# Shaping a minibinder for a bacterial Lrp/AsnC regulator

Our target was a bacterial transcriptional regulator of the Lrp/AsnC family, possibly a single domain of it, and our binder was a miniprotein of 67 residues.

Target sequence: MDDLDVTLIGLFAAEPRIGVLEASRRLGVARGTVQARLDKLVARGVITGWGPDLDPEALGYPVTAFLTLEIRQGSGHDSVAAHLARIAEVLEAFTITGAGDMWCRVVARSNTDLQRVIDLVLGDEGIVRSTTVIALARQVPYRVLPLARA

Starting binder: SGPILSITTVPVRDEDDGSRILLFPNNEESQELVGEFPMTEAGLEEYRRAFQALLEELIADARRRAA

In silico complex, binder last:
Amino acid sequence: MDDLDVTLIGLFAAEPRIGVLEASRRLGVARGTVQARLDKLVARGVITGWGPDLDPEALGYPVTAFLTLEIRQGSGHDSVAAHLARIAEVLEAFTITGAGDMWCRVVARSNTDLQRVIDLVLGDEGIVRSTTVIALARQVPYRVLPLARA
Amino acid sequence: SGPILSITTVPVRDEDDGSRILLFPNNEESQELVGEFPMTEAGLEEYRRAFQALLEELIADARRRAA
């Protein structure tokens, strides 16, 4: 990635509705150059989408918890992952090292609602144990943009 | 009776002896079973109350340590 690519990523992250024409005017480069660079960034998978960023708390999900799951020996992690993917409140999940087999980030509408979410997660017979810790305060929000400027 | 750092939930699925949920404070190494709840309407309601009580303690303990 060169300096123009980094500048384009920053500009479109800050002003996602700016459009290619106004971006080209602001950067002093041809419109076709801007479009070609954005197309390359998409094709390379650097830019994965153009949708709005959403906040779970503003959507009514202020509770965040982290679950470590133990998976039954002989069960496929793919089957458990498919189960988790059908649960809207499971925002991300990983196969991990250390204690447990998978880790996931879940959200809920309340502490009472969190139990419902955990019950949904445990609905797959491949999951033999769930260990829950709760997030108290978001100290650093998830973001990727600083990596583009490194 | 040390601080509560996490909550461990263990579903036990048994067609012959009845399915149930085991609830532990902290990880499996604690071996301090809070309760064993049959997966009946009444049992799940008791599990619900026990889970919420542990969650309140977990949050309170964590906030004291962060202060």

The site on the target comprised a helical face from N111 to L122, a strand from V128 to I134, and nearby loop residues including R72, E125 and L136. The binder laid its first strand alongside the target's strand and set its helix against N111, Q115, I118, D119 and I134.

Every structure here was predicted, and every outcome came from scoring those predicted interfaces rather than from measurement. In each trial, a script changed the baseline, meaning the best binder so far.

## Trial 1: Y47->L/L55->E

We began on the binder's helix, where Y47 lay against target Q115 and hydrogen-bonded to D119, and L55 rested on target N111. The modelled interface deteriorated sharply.

The variant could not be placed reliably on the target. Leucine cannot make tyrosine's hydrogen bond, and glutamate brought charge to a packing position, so either could have been responsible.

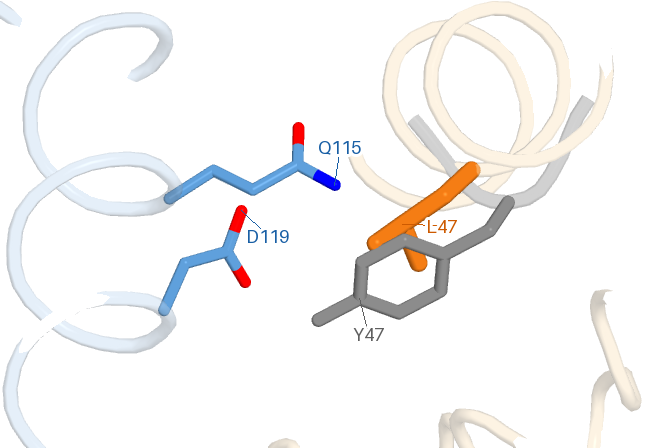
Y47->L is overlaid on the earlier pose near Q115 and D119, with the old side chain gray, the new one orange and target residues blue. Each close-up shows one of several predicted models, with close polar atoms joined by dashes; some don't hold up in repeat predictions, and the text doesn't count them.

## Trial 2: I7->E/E28->D/L58->E

Binder I7 paired through its backbone with target T132, L58 leaned on target I134, and E28 had no lasting contact. Predicted affinity was far lower.

Again, no dependable pose emerged. Replacing hydrophobic side chains with acids may have disturbed the interface or the binder's own core.

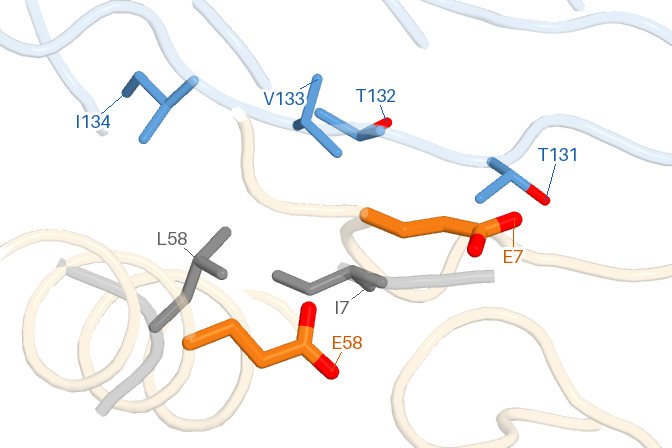
I7->E and L58->E are overlaid on the earlier pose beside target T131 through I134.

## Trial 3: Y47->F

This change removed only the hydroxyl from binder Y47, the partner of target Q115 and D119. It was predicted to diminish binding.

The ring still met Q115, but the bond to D119 vanished, as did binder Q52's bond to the backbone of target N111. The hydroxyl probably helped seat the helix in this design.

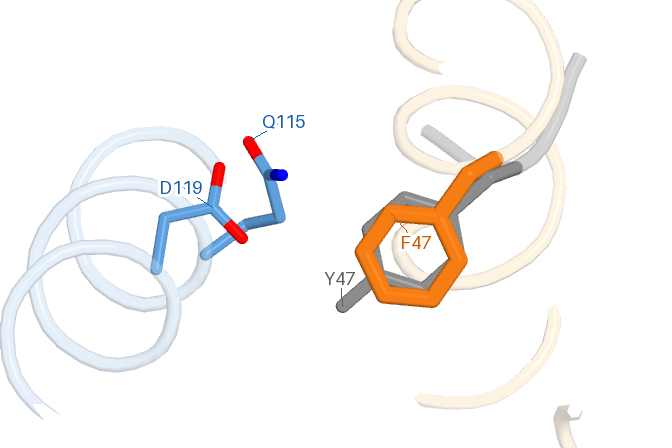
Y47->F is shown with target Q115 and D119.

## Trial 4: R13->K/Y47->N

Binder R13 lay against target E125 and bonded to the backbone of L122, close to the similarly charged R72. It was changed together with Y47, which reached target Q115 and D119. By the score, the variant was about level with the baseline.

K13 formed a salt bridge with E125, while N47 only grazed Q115. Binder Q52 lost its bond to N111, and A62 lost contact with target L136. The salt bridge may have offset these losses, although lysine was never tested alone.

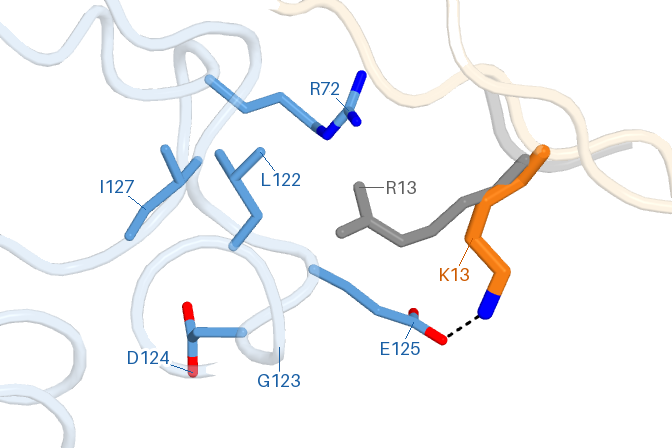
R13->K is shown with target R72, L122 through E125, and I127.

## Trial 5: T9->I

In the binder's first strand, T9 paired with the backbone of target S130 and rested its side chain on L122. The modelled interface improved, and this variant became the baseline.

I9 kept both interactions. Isoleucine shares threonine's strand-friendly branching but has no hydroxyl, which likely suited the hydrophobic patch at L122. The helix contacts also shifted: binder R48 and Q52 gained hydrogen bonds with target Q115, while Y47 stopped leaning on it.

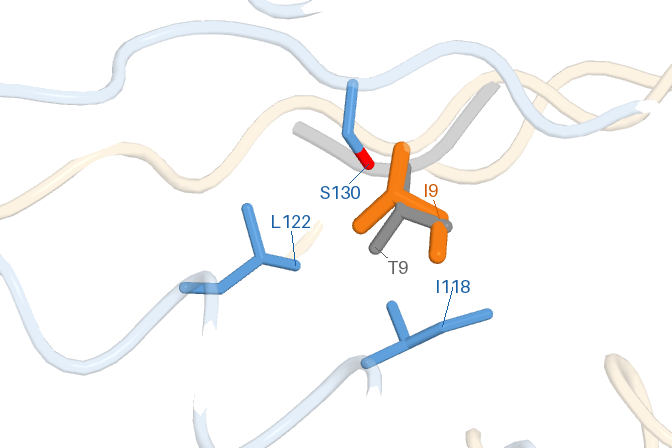
T9->I is shown with target I118, L122 and S130.

## Trial 6: T8->S/Q31->E/A62->G

Binder T8 touched target R129 and hydrogen-bonded to T131, A62 met target L136, and Q31 had no regular partner. Predicted affinity was higher, and all three changes were carried forward.

S8 kept the T131 bond while giving up R129, which now formed a salt bridge with binder E31. G62 hardly reached L136, but binder R63 settled against it, and P11 lost a contact with target V128. The new charge pair was a plausible contributor, though no change was isolated.

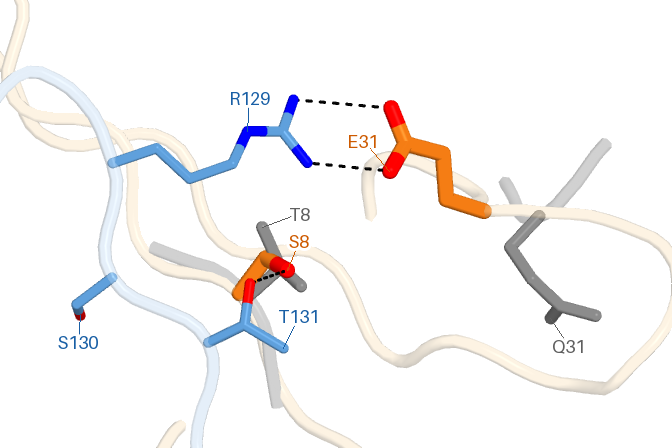
T8->S and Q31->E are shown with target R129, S130 and T131.

## Trial 7: E28->D

Next came a shorter acid at binder E28, a loop residue with no persistent target contact. Predicted affinity was essentially unchanged, and the baseline stood.

D28 also stayed clear of the target. The salt bridge between binder E31 and target R129 disappeared without evident cost, suggesting it was not essential. This result also pointed to the other two changes as the likelier trouble in trial 2.

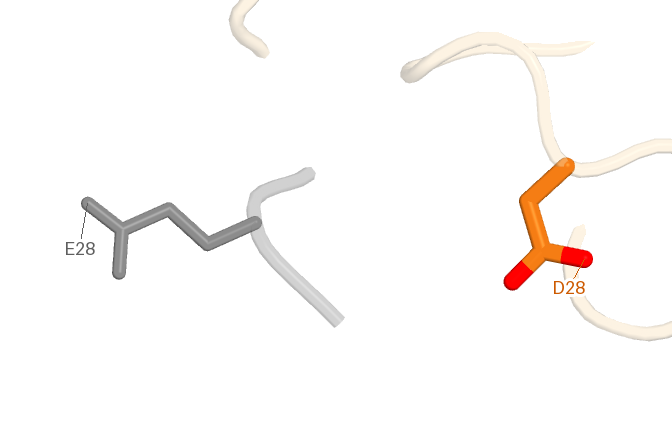
E28->D is shown with the old binder overlaid on the new pose and no target residue near enough to draw.

## Trial 8: R13->Y/D17->R

Binder R13 bonded to the backbone of target L122 and lay against E125, whereas D17 made no consistent contact. The modelled interface was about as good as before, so neither change was kept.

Y13 retained contact with E125 but not the backbone bond, and R17 found no partner. That bond apparently mattered little.

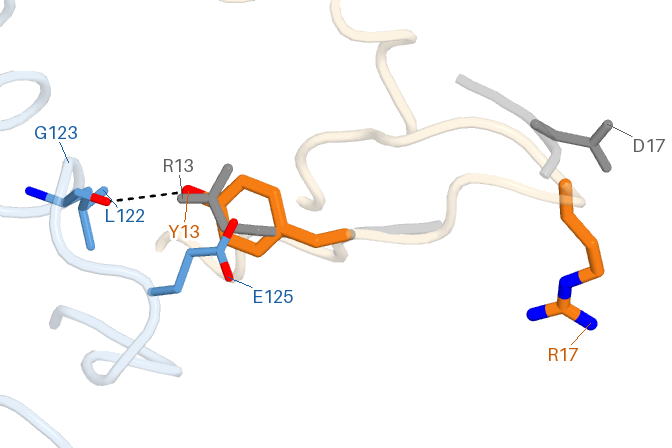
R13->Y and D17->R are shown with target L122, G123 and E125.

## Trial 9: P25->A/S30->A

Binder P25 and S30 sat in the second and third strands, neither in sustained contact with the target. The variant was superior by the score and became the baseline.

Neither alanine engaged the target, so the contacts did not explain the gain. Replacing proline restores a backbone NH, which might have steadied the binder's sheet, but the two changes were only tested together.

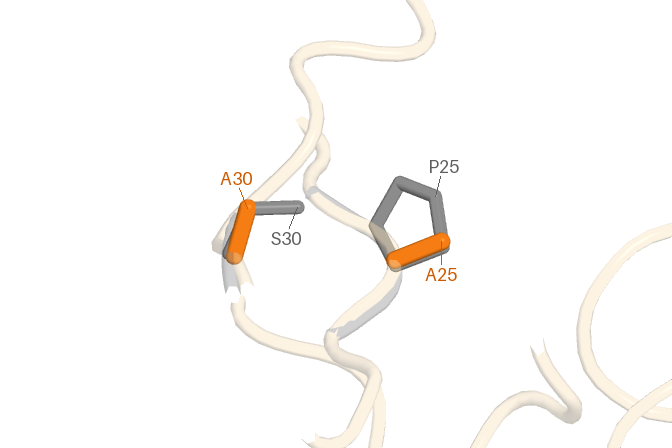
P25->A and S30->A are shown with no target residue close enough to draw.

## Trial 10: V12->I

This trial added a methylene to binder V12, a first-strand residue without a stable target contact. Predicted binding hardly moved, and valine stayed.

I12 did not engage the target either, so the extra bulk presumably had nothing to offer the interface.

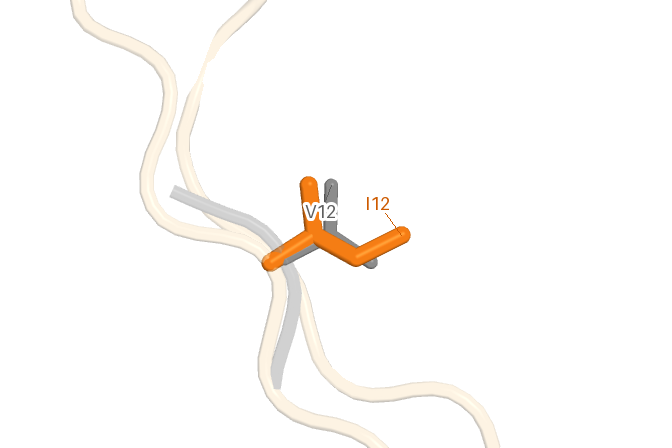
V12->I is shown with no target residue within drawing range.

## Trial 11: L5->K/S8->N/R48->G

Binder L5 brushed target V133, S8 hydrogen-bonded to T131, and R48 lay against Q115. Together, the changes were predicted to diminish binding.

K5 remained peripheral, and N8 kept the T131 bond while packing against that residue. G48, however, scarcely reached Q115, and binder Y47 lost its bond to target D119. Glycine, which removes the side chain and tends to loosen helices, was the likeliest cause, though an unproven one.

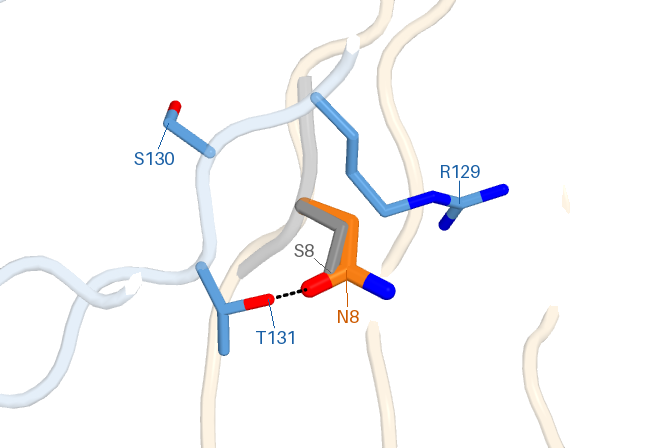
S8->N is shown with target R129, S130 and T131.

## Trial 12: E56->A/A66->M

Neither E56 nor A66, both in the binder's helix, held a contact with the target. The variant roughly tied with the baseline by the score and was set aside.

A56 stayed out of the interface, while M66 reached target L136. A hydrophobic contact at the rim, near the binder's terminus, may have been too exposed to add much.

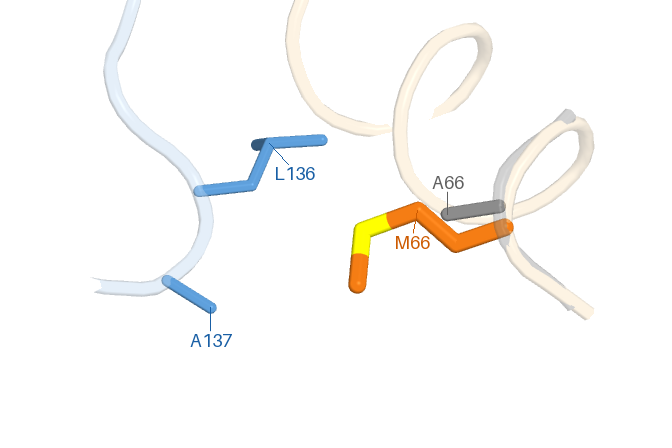
A66->M is shown with target L136 and A137.

## Trial 13: I9->T/F51->M/L58->E

Binder I9 rested on target L122 and paired with S130, F51 spanned target Q115 and I118, and L58 met I134. The modelled interface deteriorated.

T9 kept its contacts, but this reversed the favorable change of trial 5. M51 no longer reached I118, and E58 put an acid against hydrophobic I134. Binder Q52 traded its bond to target Q115 for one to the T112 backbone, and L55 left N111. Poorer hydrophobic packing probably explained the decline, although the share of each change was unclear.

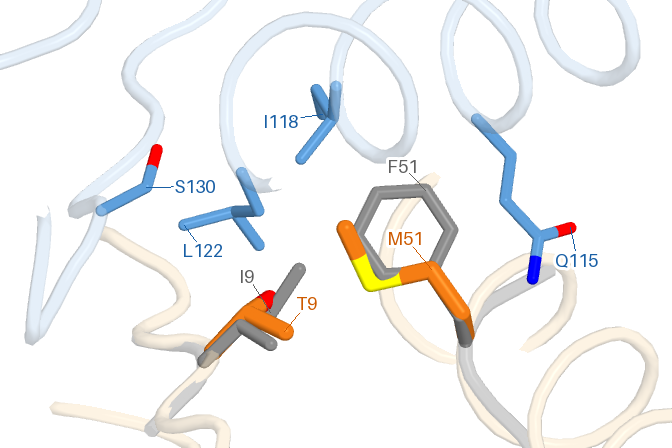
I9->T and F51->M are shown with target Q115, I118, L122 and S130.

## Trial 14: R13->Y

Tyrosine was now tried alone at binder R13, whose only notable feature in this baseline was its proximity to the positive charge of target R72. Predicted affinity stayed much the same, and arginine remained.

Y13 removed that charge pairing and lay against target E125. The repulsion had probably been mild, as might be expected in a solvent-exposed loop.

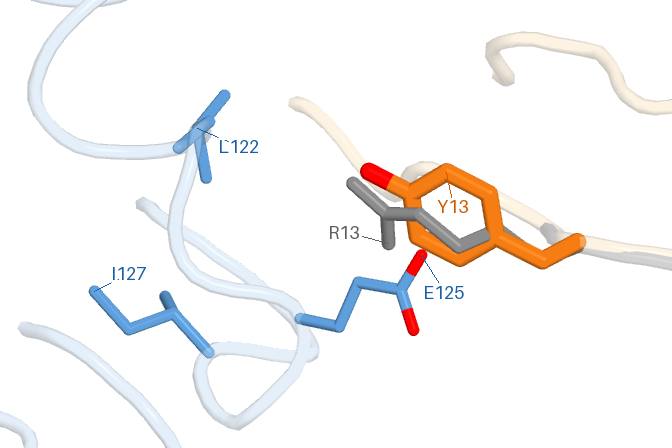
R13->Y is shown with target L122, E125 and I127.

## Trial 15: R13->Y/A66->M

This pairing replaced binder R13, near target R72, and A66, which lacked a target partner. The modelled interface neither improved nor deteriorated appreciably, and the baseline held.

Y13 met target E125 and M66 met L136, as each had before. Even in combination, these peripheral contacts seemed to contribute little.

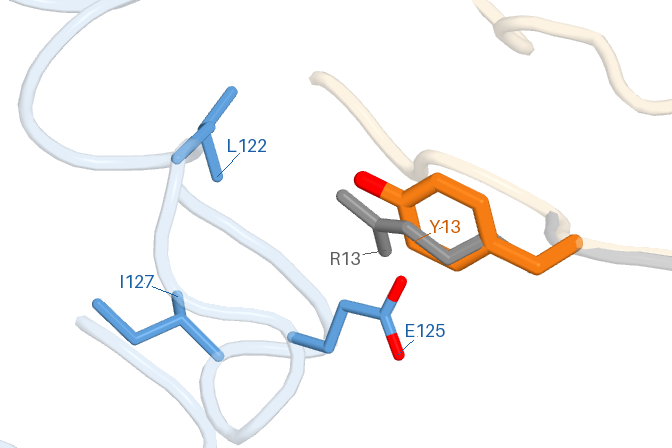
R13->Y is shown beside target L122, E125 and I127.

## Trial 16: Q52->E/L58->Y

Binder Q52 lay against target N111 and hydrogen-bonded to its backbone and to Q115, while L58 rested on I134. The variant was far inferior by the score.

E52 lost those interactions and merely skimmed target T112. Unlike glutamine, charged glutamate cannot donate a side-chain hydrogen bond to a backbone carbonyl. Y58 contacted target V133 and I134 and bonded to the I134 backbone, while binder P11 regained V128 and R63 left L136. The lost glutamine bonds were a likely cause, but the bulky tyrosine may also have displaced the helix.

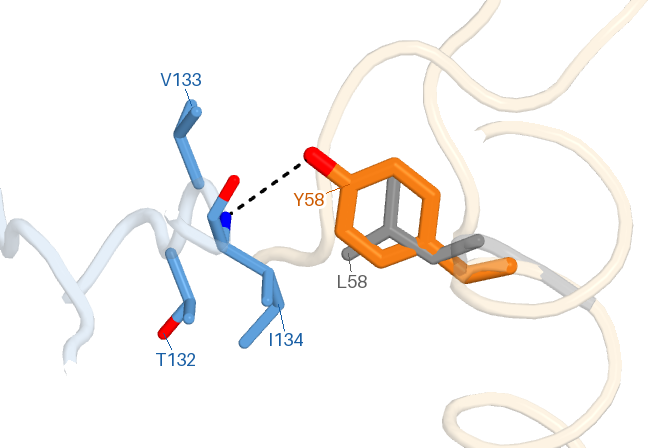
L58->Y is shown with target T132, V133 and I134.

## Trial 17: Y47->T/R48->I/Q52->N

Binder Y47 bonded to target D119, R48 leaned on Q115, and Q52 bridged N111 and Q115. Predicted affinity was much lower.

T47 had no lasting contact, and N52 only brushed target N111 and T112. I48 still met Q115, and binder S8 picked up a contact with target R129. The shorter side chains at 47 and 52 probably could not reach their hydrogen-bonding partners, and the branched threonine and isoleucine may also have strained the helix.

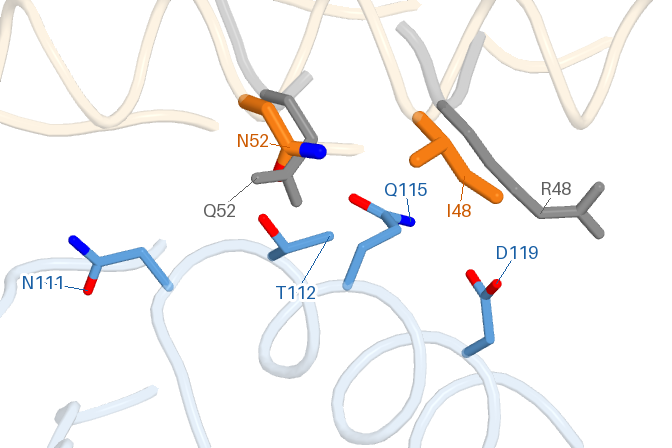
Q52->N and R48->I are shown with target N111, T112, Q115 and D119.

## The resulting design and what the target wants

The best design overall came from trial 9 and carried T8->S/T9->I/P25->A/S30->A/Q31->E/A62->G. Its interface was confidently modelled, and it was far superior to the starting binder by the score.

Final binder: SGPILSISIVPVRDEDDGSRILLFANNEEAEELVGEFPMTEAGLEEYRRAFQALLEELIADGRRRAA

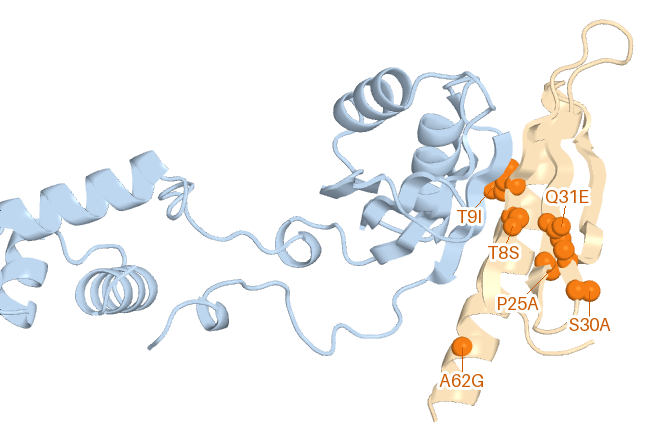
The final complex is shown with the target pale blue, the binder pale orange, and side chains differing from the start as orange spheres.

The predictions favored a binder strand paired with the target's, with positions 7 and 9 bonded to the backbone of T132 and S130. Position 9 preferred hydrophobic isoleucine to threonine against target L122, the only gain traced to a single change. A small hydroxyl at binder position 8 served target T131, and V10 and E31 met R129, although the salt bridge appeared dispensable.

Along the binder's helix, the models favored hydrophobic F51 against target I118, and L55, L58 and I59 around I134. Beside them, they favored long polar side chains: Y47 for target D119, R48 against Q115, and Q52 for N111 and Q115. Most of this evidence came from combined changes, so the individual preferences remain tentative.

The predictions argued against acids at binder positions 7, 52, 55 and 58, glycine at 48, and shortening Q52. Giving up the Y47 hydroxyl was tolerated only alongside lysine at 13. Added rim contacts from positions 13 and 66 brought no clear predicted benefit, whereas the alanine pair at 25 and 30 suggested that the sheet behind the interface also deserves attention.